Researcher: The site on this bacterial SCP2 sterol-binding domain-containing protein is a helical patch of greasy, flexible methionines, bordered by polar and acidic groups. How does a nanobody cover one without stranding the other?

Target: MSEVSELFDQMASRFDADEWGGTEATMEFNITGDDGGTWTAHIEDGSLRVEEGPAEEPTMSLTCSAEDFVKIANGELNGVNAFMMGKLKIDGEMSLAMKLQTLLS

Starting nanobody: QVQLQESGGGLVQAGGSLRLSCAASGNLSSIWIAGWYRQAPGKEREFVAGIDSDGDTYYADSVKGRFTISRDNAKNTVYLQMNSLKPEDTAVYYCAVYVIDPGRDGRAKKYWGQGTQVTVSS

The two are predicted to dock like this:
Amino acid sequence: MSEVSELFDQMASRFDADEWGGTEATMEFNITGDDGGTWTAHIEDGSLRVEEGPAEEPTMSLTCSAEDFVKIANGELNGVNAFMMGKLKIDGEMSLAMKLQTLLS
Amino acid sequence: QVQLQESGGGLVQAGGSLRLSCAASGNLSSIWIAGWYRQAPGKEREFVAGIDSDGDTYYADSVKGRFTISRDNAKNTVYLQMNSLKPEDTAVYYCAVYVIDPGRDGRAKKYWGQGTQVTVSS
Repeated sequence: MSEVSELFDQMASRFDADEWGGTEATMEFNITGDDGGTWTAHIEDGSLRVEEGPAEEPTMSLTCSAEDFVKIANGELNGVNAFMMGKLKIDGEMSLAMKLQTLLS
Repeated sequence: QVQLQESGGGLVQAGGSLRLSCAASGNLSSIWIAGWYRQAPGKEREFVAGIDSDGDTYYADSVKGRFTISRDNAKNTVYLQMNSLKPEDTAVYYCAVYVIDPGRDGRAKKYWGQGTQVTVSS
């Protein structure tokens, strides 16, 4: 099990229903590199569901290398800094991107 | 529609200082995140400094400790104070802002300035 897949398995334990309540989102994560893959997080009615695979109509898509994704989750790379440096590519609803850090660390 | 007006560039001796400004105008509600980027001749555009809506700041390693980004939300203006300038800081500096439109479900539009030349002589 890769570090990336483990982060997605653990995402539910980091999920805060109070912070995400009222949010409906389909967030696609395209993680590149050897340990990469595609995951989709669904948020609805204050709950989170994570599936492996792409989304048909994501509200937000994120592209990041496996190395950088792990660094962001470990606090070694700030997510906003990564975005501004071009290491984290985001398409769609940027308000969702502002909340993503809480799901990863 | 949003327009960015950069100012403050010029020629300065090594060790000197310059202050860049980027004033955003037009139909905008708020600047979510703003940043400065630079492009030297023959090189790719690179990130220099950024500031988010909470006021947290971010810097490229090459400028950390010498440059300071700040913002004035009342004026929709972003500043880059550049101290201890070196010849390798010579570049065209670009302002970029992400403006969040309340009527677009939190989506942001990115805007670029036209660039301002900074030349540091030895």

Modeller: All structures and outcomes here are model predictions, untested by experiment. Numbering is sequential along each chain, not by an antibody scheme. Mutations are always in the nanobody, the residues they touch are the target's, and the parent is the best design so far.

Researcher: In CDR1, Ile33 rests against the target's Val80 and Met84. Does alanine in place of Ile33 help or hurt?

Modeller: It is predicted to help, and joins the parent. Ala33 makes no steady contact, so perhaps removing a branched side chain lets its neighbours settle.

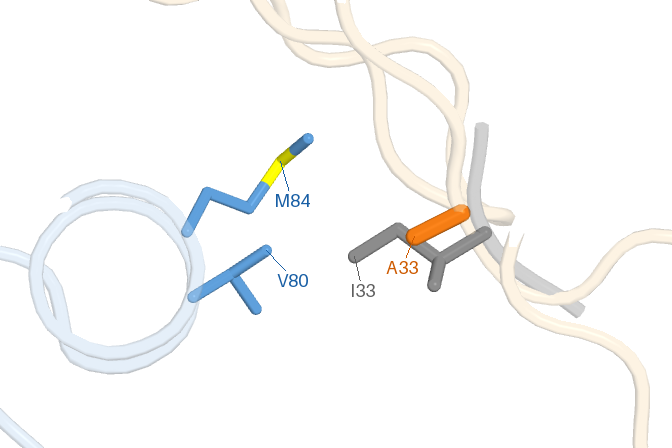
Alanine in place of Ile33 near Val80 and Met84, with old side chains gray, new ones orange and target residues blue. Dashes in these pictures mark polar contacts in a single prediction; only those that persist from model to model count as bonds in the text.

Researcher: Gly35 in CDR1 grazes Met84. Would leucine in place of Gly35 outcompete the parent?

Modeller: No, it is expected to lose badly. No reliable binding arrangement emerges, probably because leucine lacks room here.

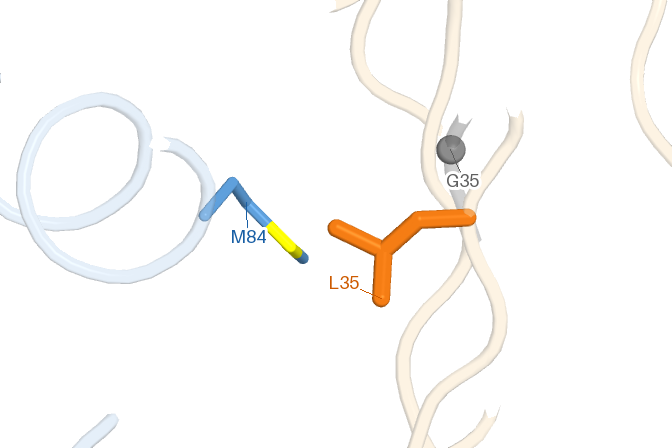
Leucine in place of Gly35, with Met84.

Researcher: Gly106 in CDR3 brushes Glu93 and Met94. Is asparagine in place of Gly106 predicted to bind better?

Modeller: No, comparably, so the parent stays. Asn106 hydrogen-bonds to Met94 backbone to backbone, which needs no particular side chain.

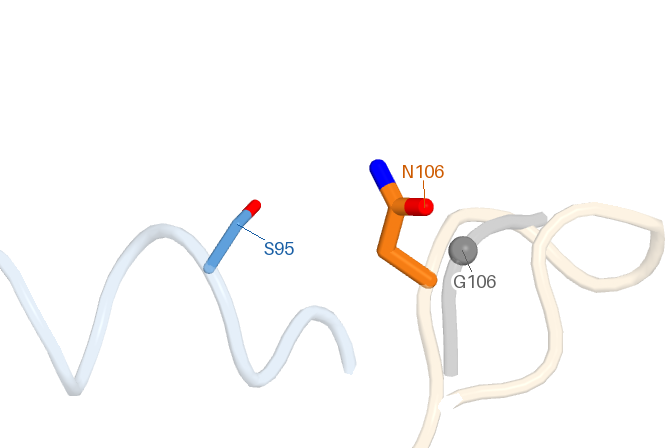
Asparagine in place of Gly106, with Ser95.

Researcher: Gly35 and CDR2's Gly50 both skim Met84. Do leucine in place of Gly35 and arginine in place of Gly50 help or hurt?

Modeller: They hurt greatly in the prediction, leaving the docking uncertain. Leu35 does that alone, so arginine's share is unknown.

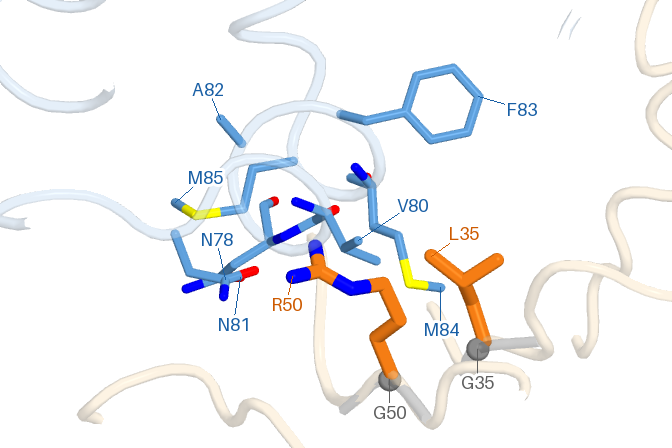
Leucine in place of Gly35 and arginine in place of Gly50, overlaid on the parent's pose near Phe83, Met84 and Met85.

Researcher: In CDR3, Asp105 grazes Glu93 and Ala108 lies against Met94. Would tyrosine in place of Asp105 with arginine in place of Ala108 beat the parent?

Modeller: No, it is predicted to fall far behind, with no dependable pose. A long, charged arginine may suit Met94 poorly, but neither mutation is isolated.

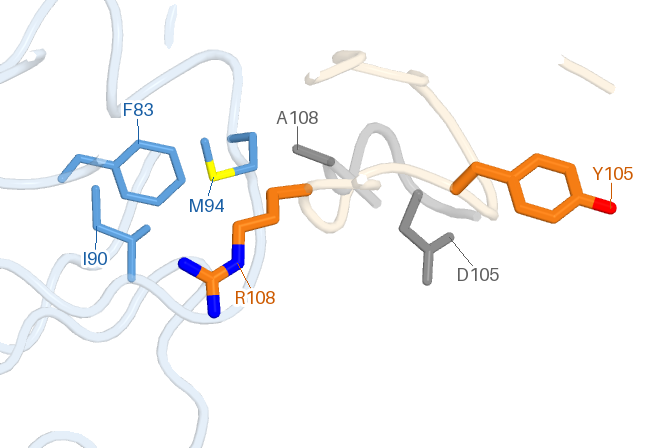
Tyrosine in place of Asp105 and arginine in place of Ala108, with Phe83, Ile90 and Met94.

Researcher: Trp32 in CDR1 nestles against Phe83, Met94 and Met98. Is leucine in place of Trp32 predicted to be better?

Modeller: No, much worse, and the complex becomes uncertain. Leucine is hydrophobic too, but presumably lacks the flat face that phenylalanine and methionine pack well against.

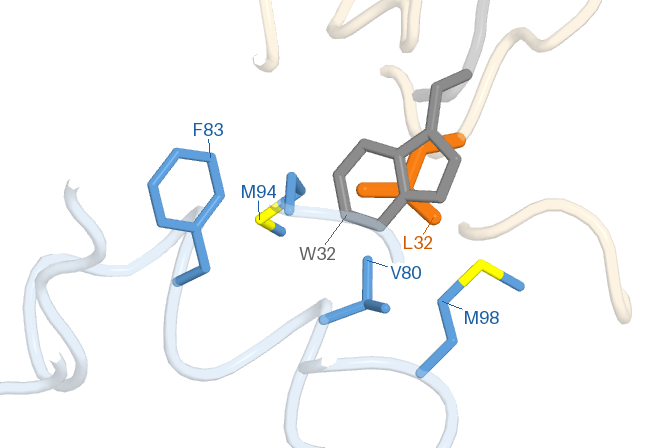
Leucine in place of Trp32, with Val80, Phe83, Met94 and Met98.

Researcher: Ala34 in CDR1, like Gly50, hardly reaches Met84. Do tryptophan in place of Ala34 and methionine in place of Gly50 help or hurt?

Modeller: The prediction is severe harm, with no convincing pose. Either larger side chain could crowd the space around Met84.

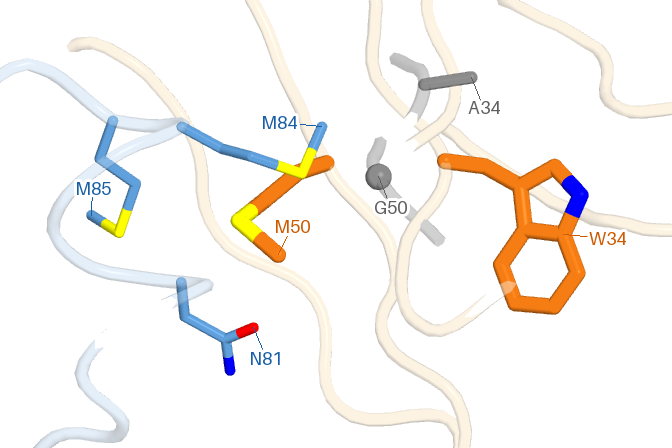
Tryptophan in place of Ala34 and methionine in place of Gly50, with Asn81, Met84 and Met85.

Researcher: Ile100 in CDR3 just reaches Met98. Would asparagine in place of Ile100 outcompete the parent?

Modeller: No, it is expected to lose. Asn100 only brushes Ser95, and an amide likely makes poorer cover for methionines.

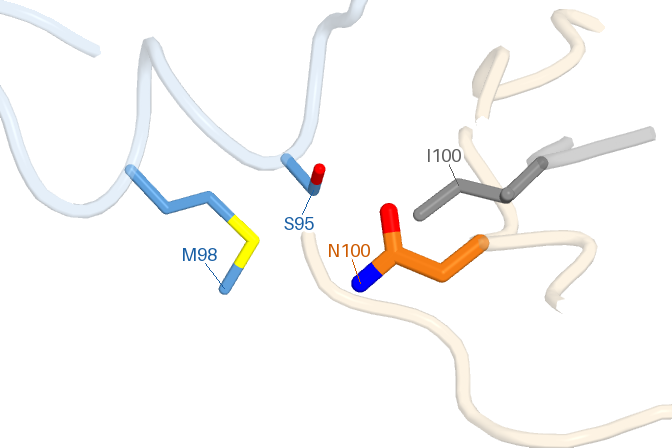
Asparagine in place of Ile100, with Ser95 and Met98.

Researcher: Ala34 skims Met84, and CDR2's Asp52 skims Val80. Is tyrosine in place of Ala34 with tryptophan in place of Asp52 predicted to be better?

Modeller: No, far worse, without a trustworthy pose. Both variants with a ring at 34 fare badly, suggesting crowding, though each carries a second mutation.

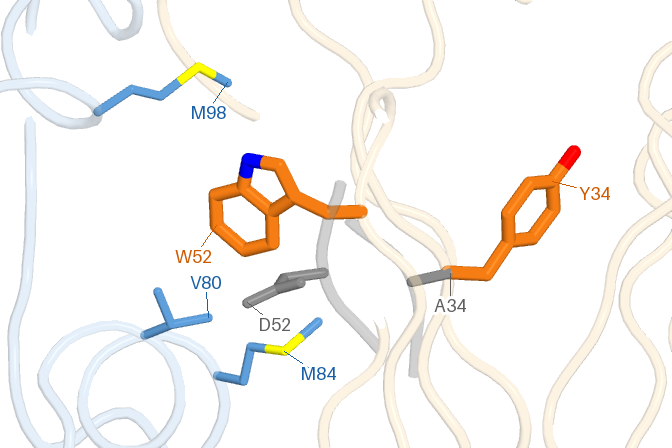
Tyrosine in place of Ala34 and tryptophan in place of Asp52, with Val80, Met84 and Met98.

Researcher: Back to Trp32, against Phe83, Met94 and Met98. Does phenylalanine in place of Trp32 help or hurt?

Modeller: It helps in the prediction and is carried forward. Phe32 keeps those partners, although the nanobody's Tyr58 leaves Val80. Given leucine's result, the cluster seems to want an aromatic ring, with the smaller one fitting better.

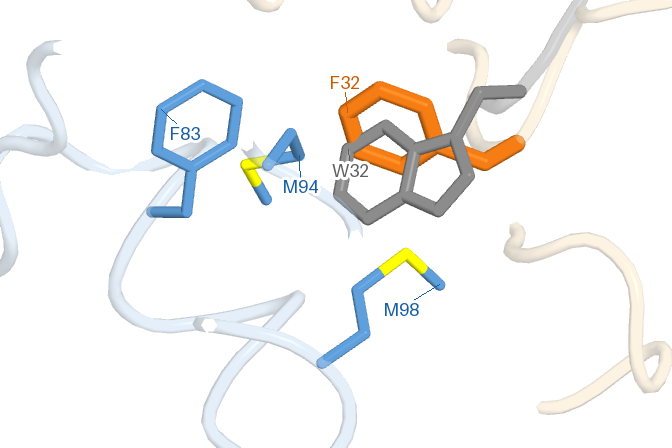
Phenylalanine in place of Trp32, with Phe83, Met94 and Met98.

Researcher: In CDR3, Tyr98 now lies against Phe83 and Met84, and Ile100 against Met94. Would methionine in place of Tyr98 with phenylalanine in place of Ile100 beat the parent?

Modeller: No, it is expected to lose heavily. The nanobody's new Met98 keeps tyrosine's partners, while Phe100 shifts to the target's Met98. These contacts don't explain so large a drop.

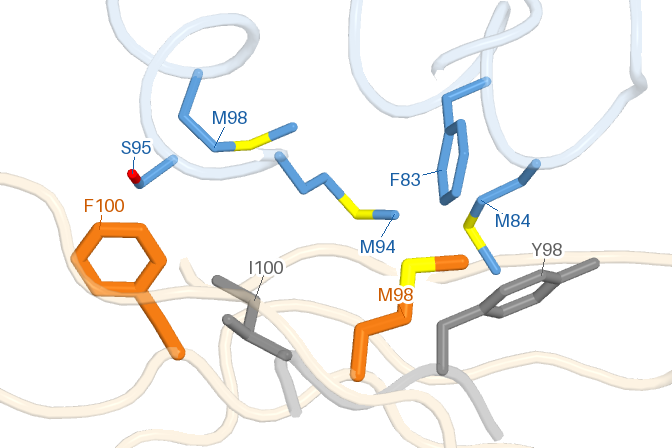
Methionine in place of Tyr98 and phenylalanine in place of Ile100, with the target's Phe83, Met84, Met94 and Met98.

Researcher: Is glutamine in place of Tyr98, on that same Phe83 and Met84 surface, predicted to be better?

Modeller: No, far worse, with no settled pose. A flexible amide probably cannot replace the ring's broad packing.

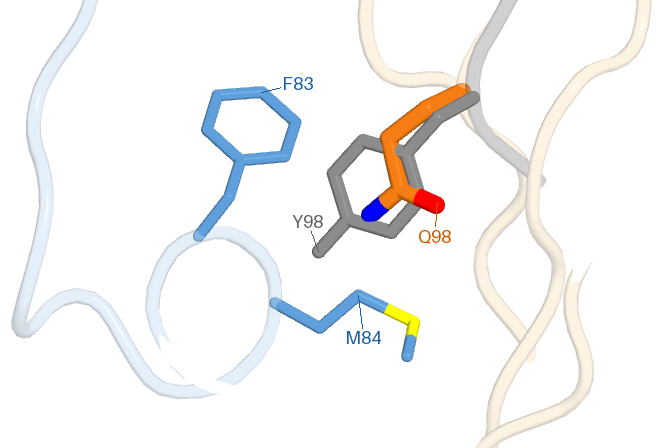
Glutamine in place of Tyr98, with Phe83 and Met84.

Researcher: Asp105 brushes Gly92 and Glu93, and Gly106 by now has a backbone hydrogen bond to Met94. Do arginine in place of Asp105 and asparagine in place of Gly106 help or hurt?

Modeller: They are predicted to help, and both join the parent. Asn106 keeps that bond and Arg105 grazes Glu93. Replacing a negative charge with a positive one beside a glutamate may be the reason, as Asn106 alone is neutral in an earlier parent, but arginine is never tried alone.

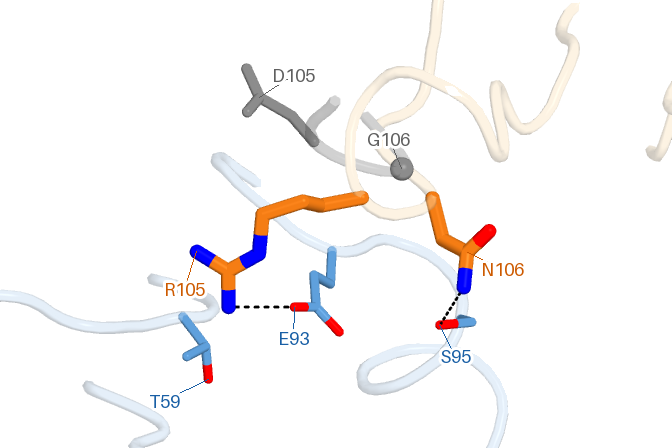
Arginine in place of Asp105 and asparagine in place of Gly106, with Thr59, Glu93 and Ser95.

Researcher: Tyr98 still covers Phe83 and Met84. Would arginine in place of Tyr98 outcompete the parent?

Modeller: No, it is predicted to trail far behind, with no credible pose. Burying a charge is costly, and every replacement tried here removes the aromatic ring, which may be the common problem.

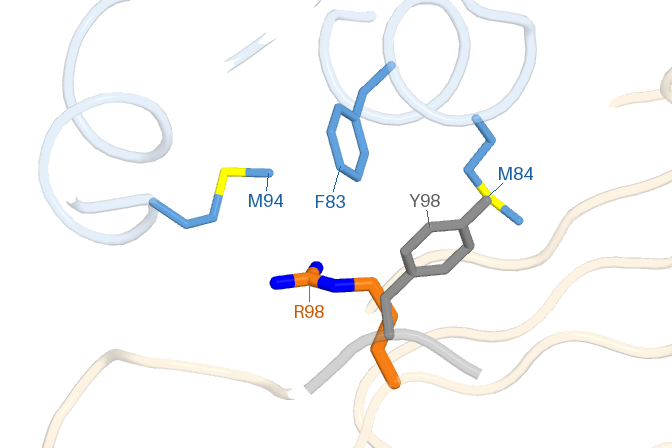
Arginine in place of Tyr98, overlaid on the parent's pose near Phe83, Met84 and Met94.

Researcher: Ser30 in CDR1 has no lasting contact, and Ile100 leans on Met94. Is asparagine in place of Ser30 with leucine in place of Ile100 predicted to be better?

Modeller: Yes, predicted better, and both are kept. Asn30 stays clear of the target, while Leu100 spans Met94 and Met98. Leucine's later branch point may improve its reach, though the pair shares the credit.

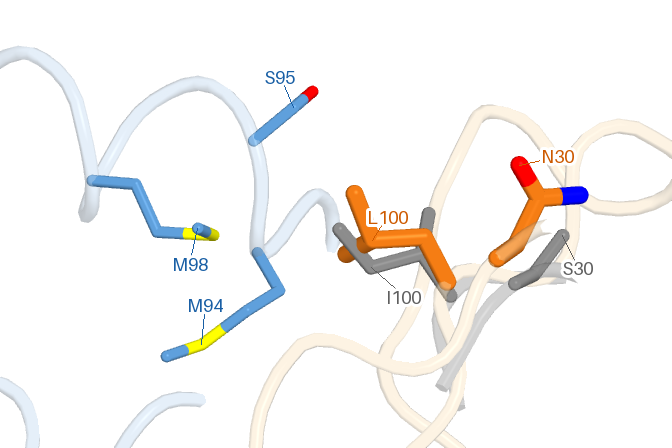
Asparagine in place of Ser30 and leucine in place of Ile100, with Met94, Ser95 and Met98.

Researcher: Ala108 sits against Met94. Does leucine in place of Ala108 help or hurt?

Modeller: It is predicted to hurt. Leu108 adds Phe83, and the nanobody's Phe32 and Tyr58 reach Val80. However, Leu100 leaves Met98, Asn106 leaves Ser95, and Tyr58 loses a hydrogen bond to Asn78. The extra bulk seems to shift the whole fit.

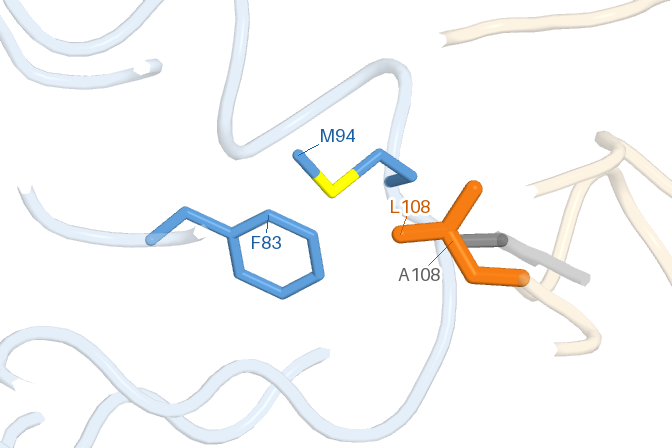
Leucine in place of Ala108, with Phe83 and Met94.

Researcher: Tyr58 in CDR2 hydrogen-bonds to Asn78 and rests on it and Asn81. Would alanine in place of Tyr58 beat the parent?

Modeller: Yes, it is expected to, and it is kept. Ala58 retains only Asn81, but the nanobody's Asp52 now hydrogen-bonds to Asn78, and both Asp52 and Phe32 meet Val80. Removing the ring plausibly lets this edge draw closer.

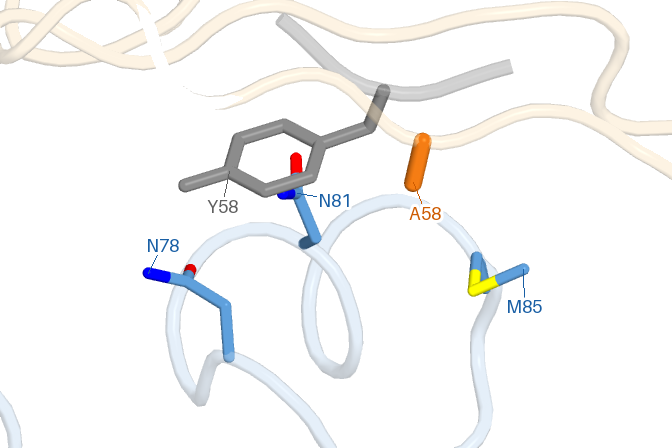
Alanine in place of Tyr58, with Asn78, Asn81 and Met85.

Researcher: Which design comes out best overall?

Modeller: That last one, with Asn30, Phe32, Ala33, Ala58, Leu100, Arg105 and Asn106. It is predicted to bind far better than the start, with a confidently modelled interface.

Final nanobody: QVQLQESGGGLVQAGGSLRLSCAASGNLSNIFAAGWYRQAPGKEREFVAGIDSDGDTAYADSVKGRFTISRDNAKNTVYLQMNSLKPEDTAVYYCAVYVLDPGRRNRAKKYWGQGTQVTVSS

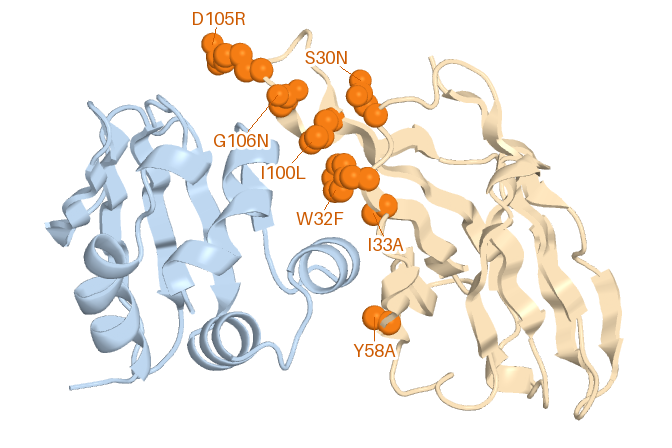
The final complex, with the target pale blue, the nanobody pale orange and side chains that differ from the start as orange spheres.

Researcher: So what does this target want from a binder?

Modeller: The predictions favor aromatic rings at nanobody positions 32 and 98 and a medium aliphatic side chain at 100, together covering the target's Val80, Phe83, Met84, Met94 and Met98. In the framework, Phe47 rests on Met84 and Met85, and Tyr37 hydrogen-bonds to the Met84 backbone.

At the rim, they favor polar partners: the nanobody's Asp52 and Asp56 hydrogen-bond to Asn78, Arg105 sits against Glu93, Arg107 forms a salt bridge with Asp91, and Asn106 pairs its backbone with that of Met94.

They also favor small side chains at 33, 35, 58 and 108, and less certainly at 34 and 50. The changes to avoid are added bulk there, loss of either central ring, and polar groups at 98 or 100.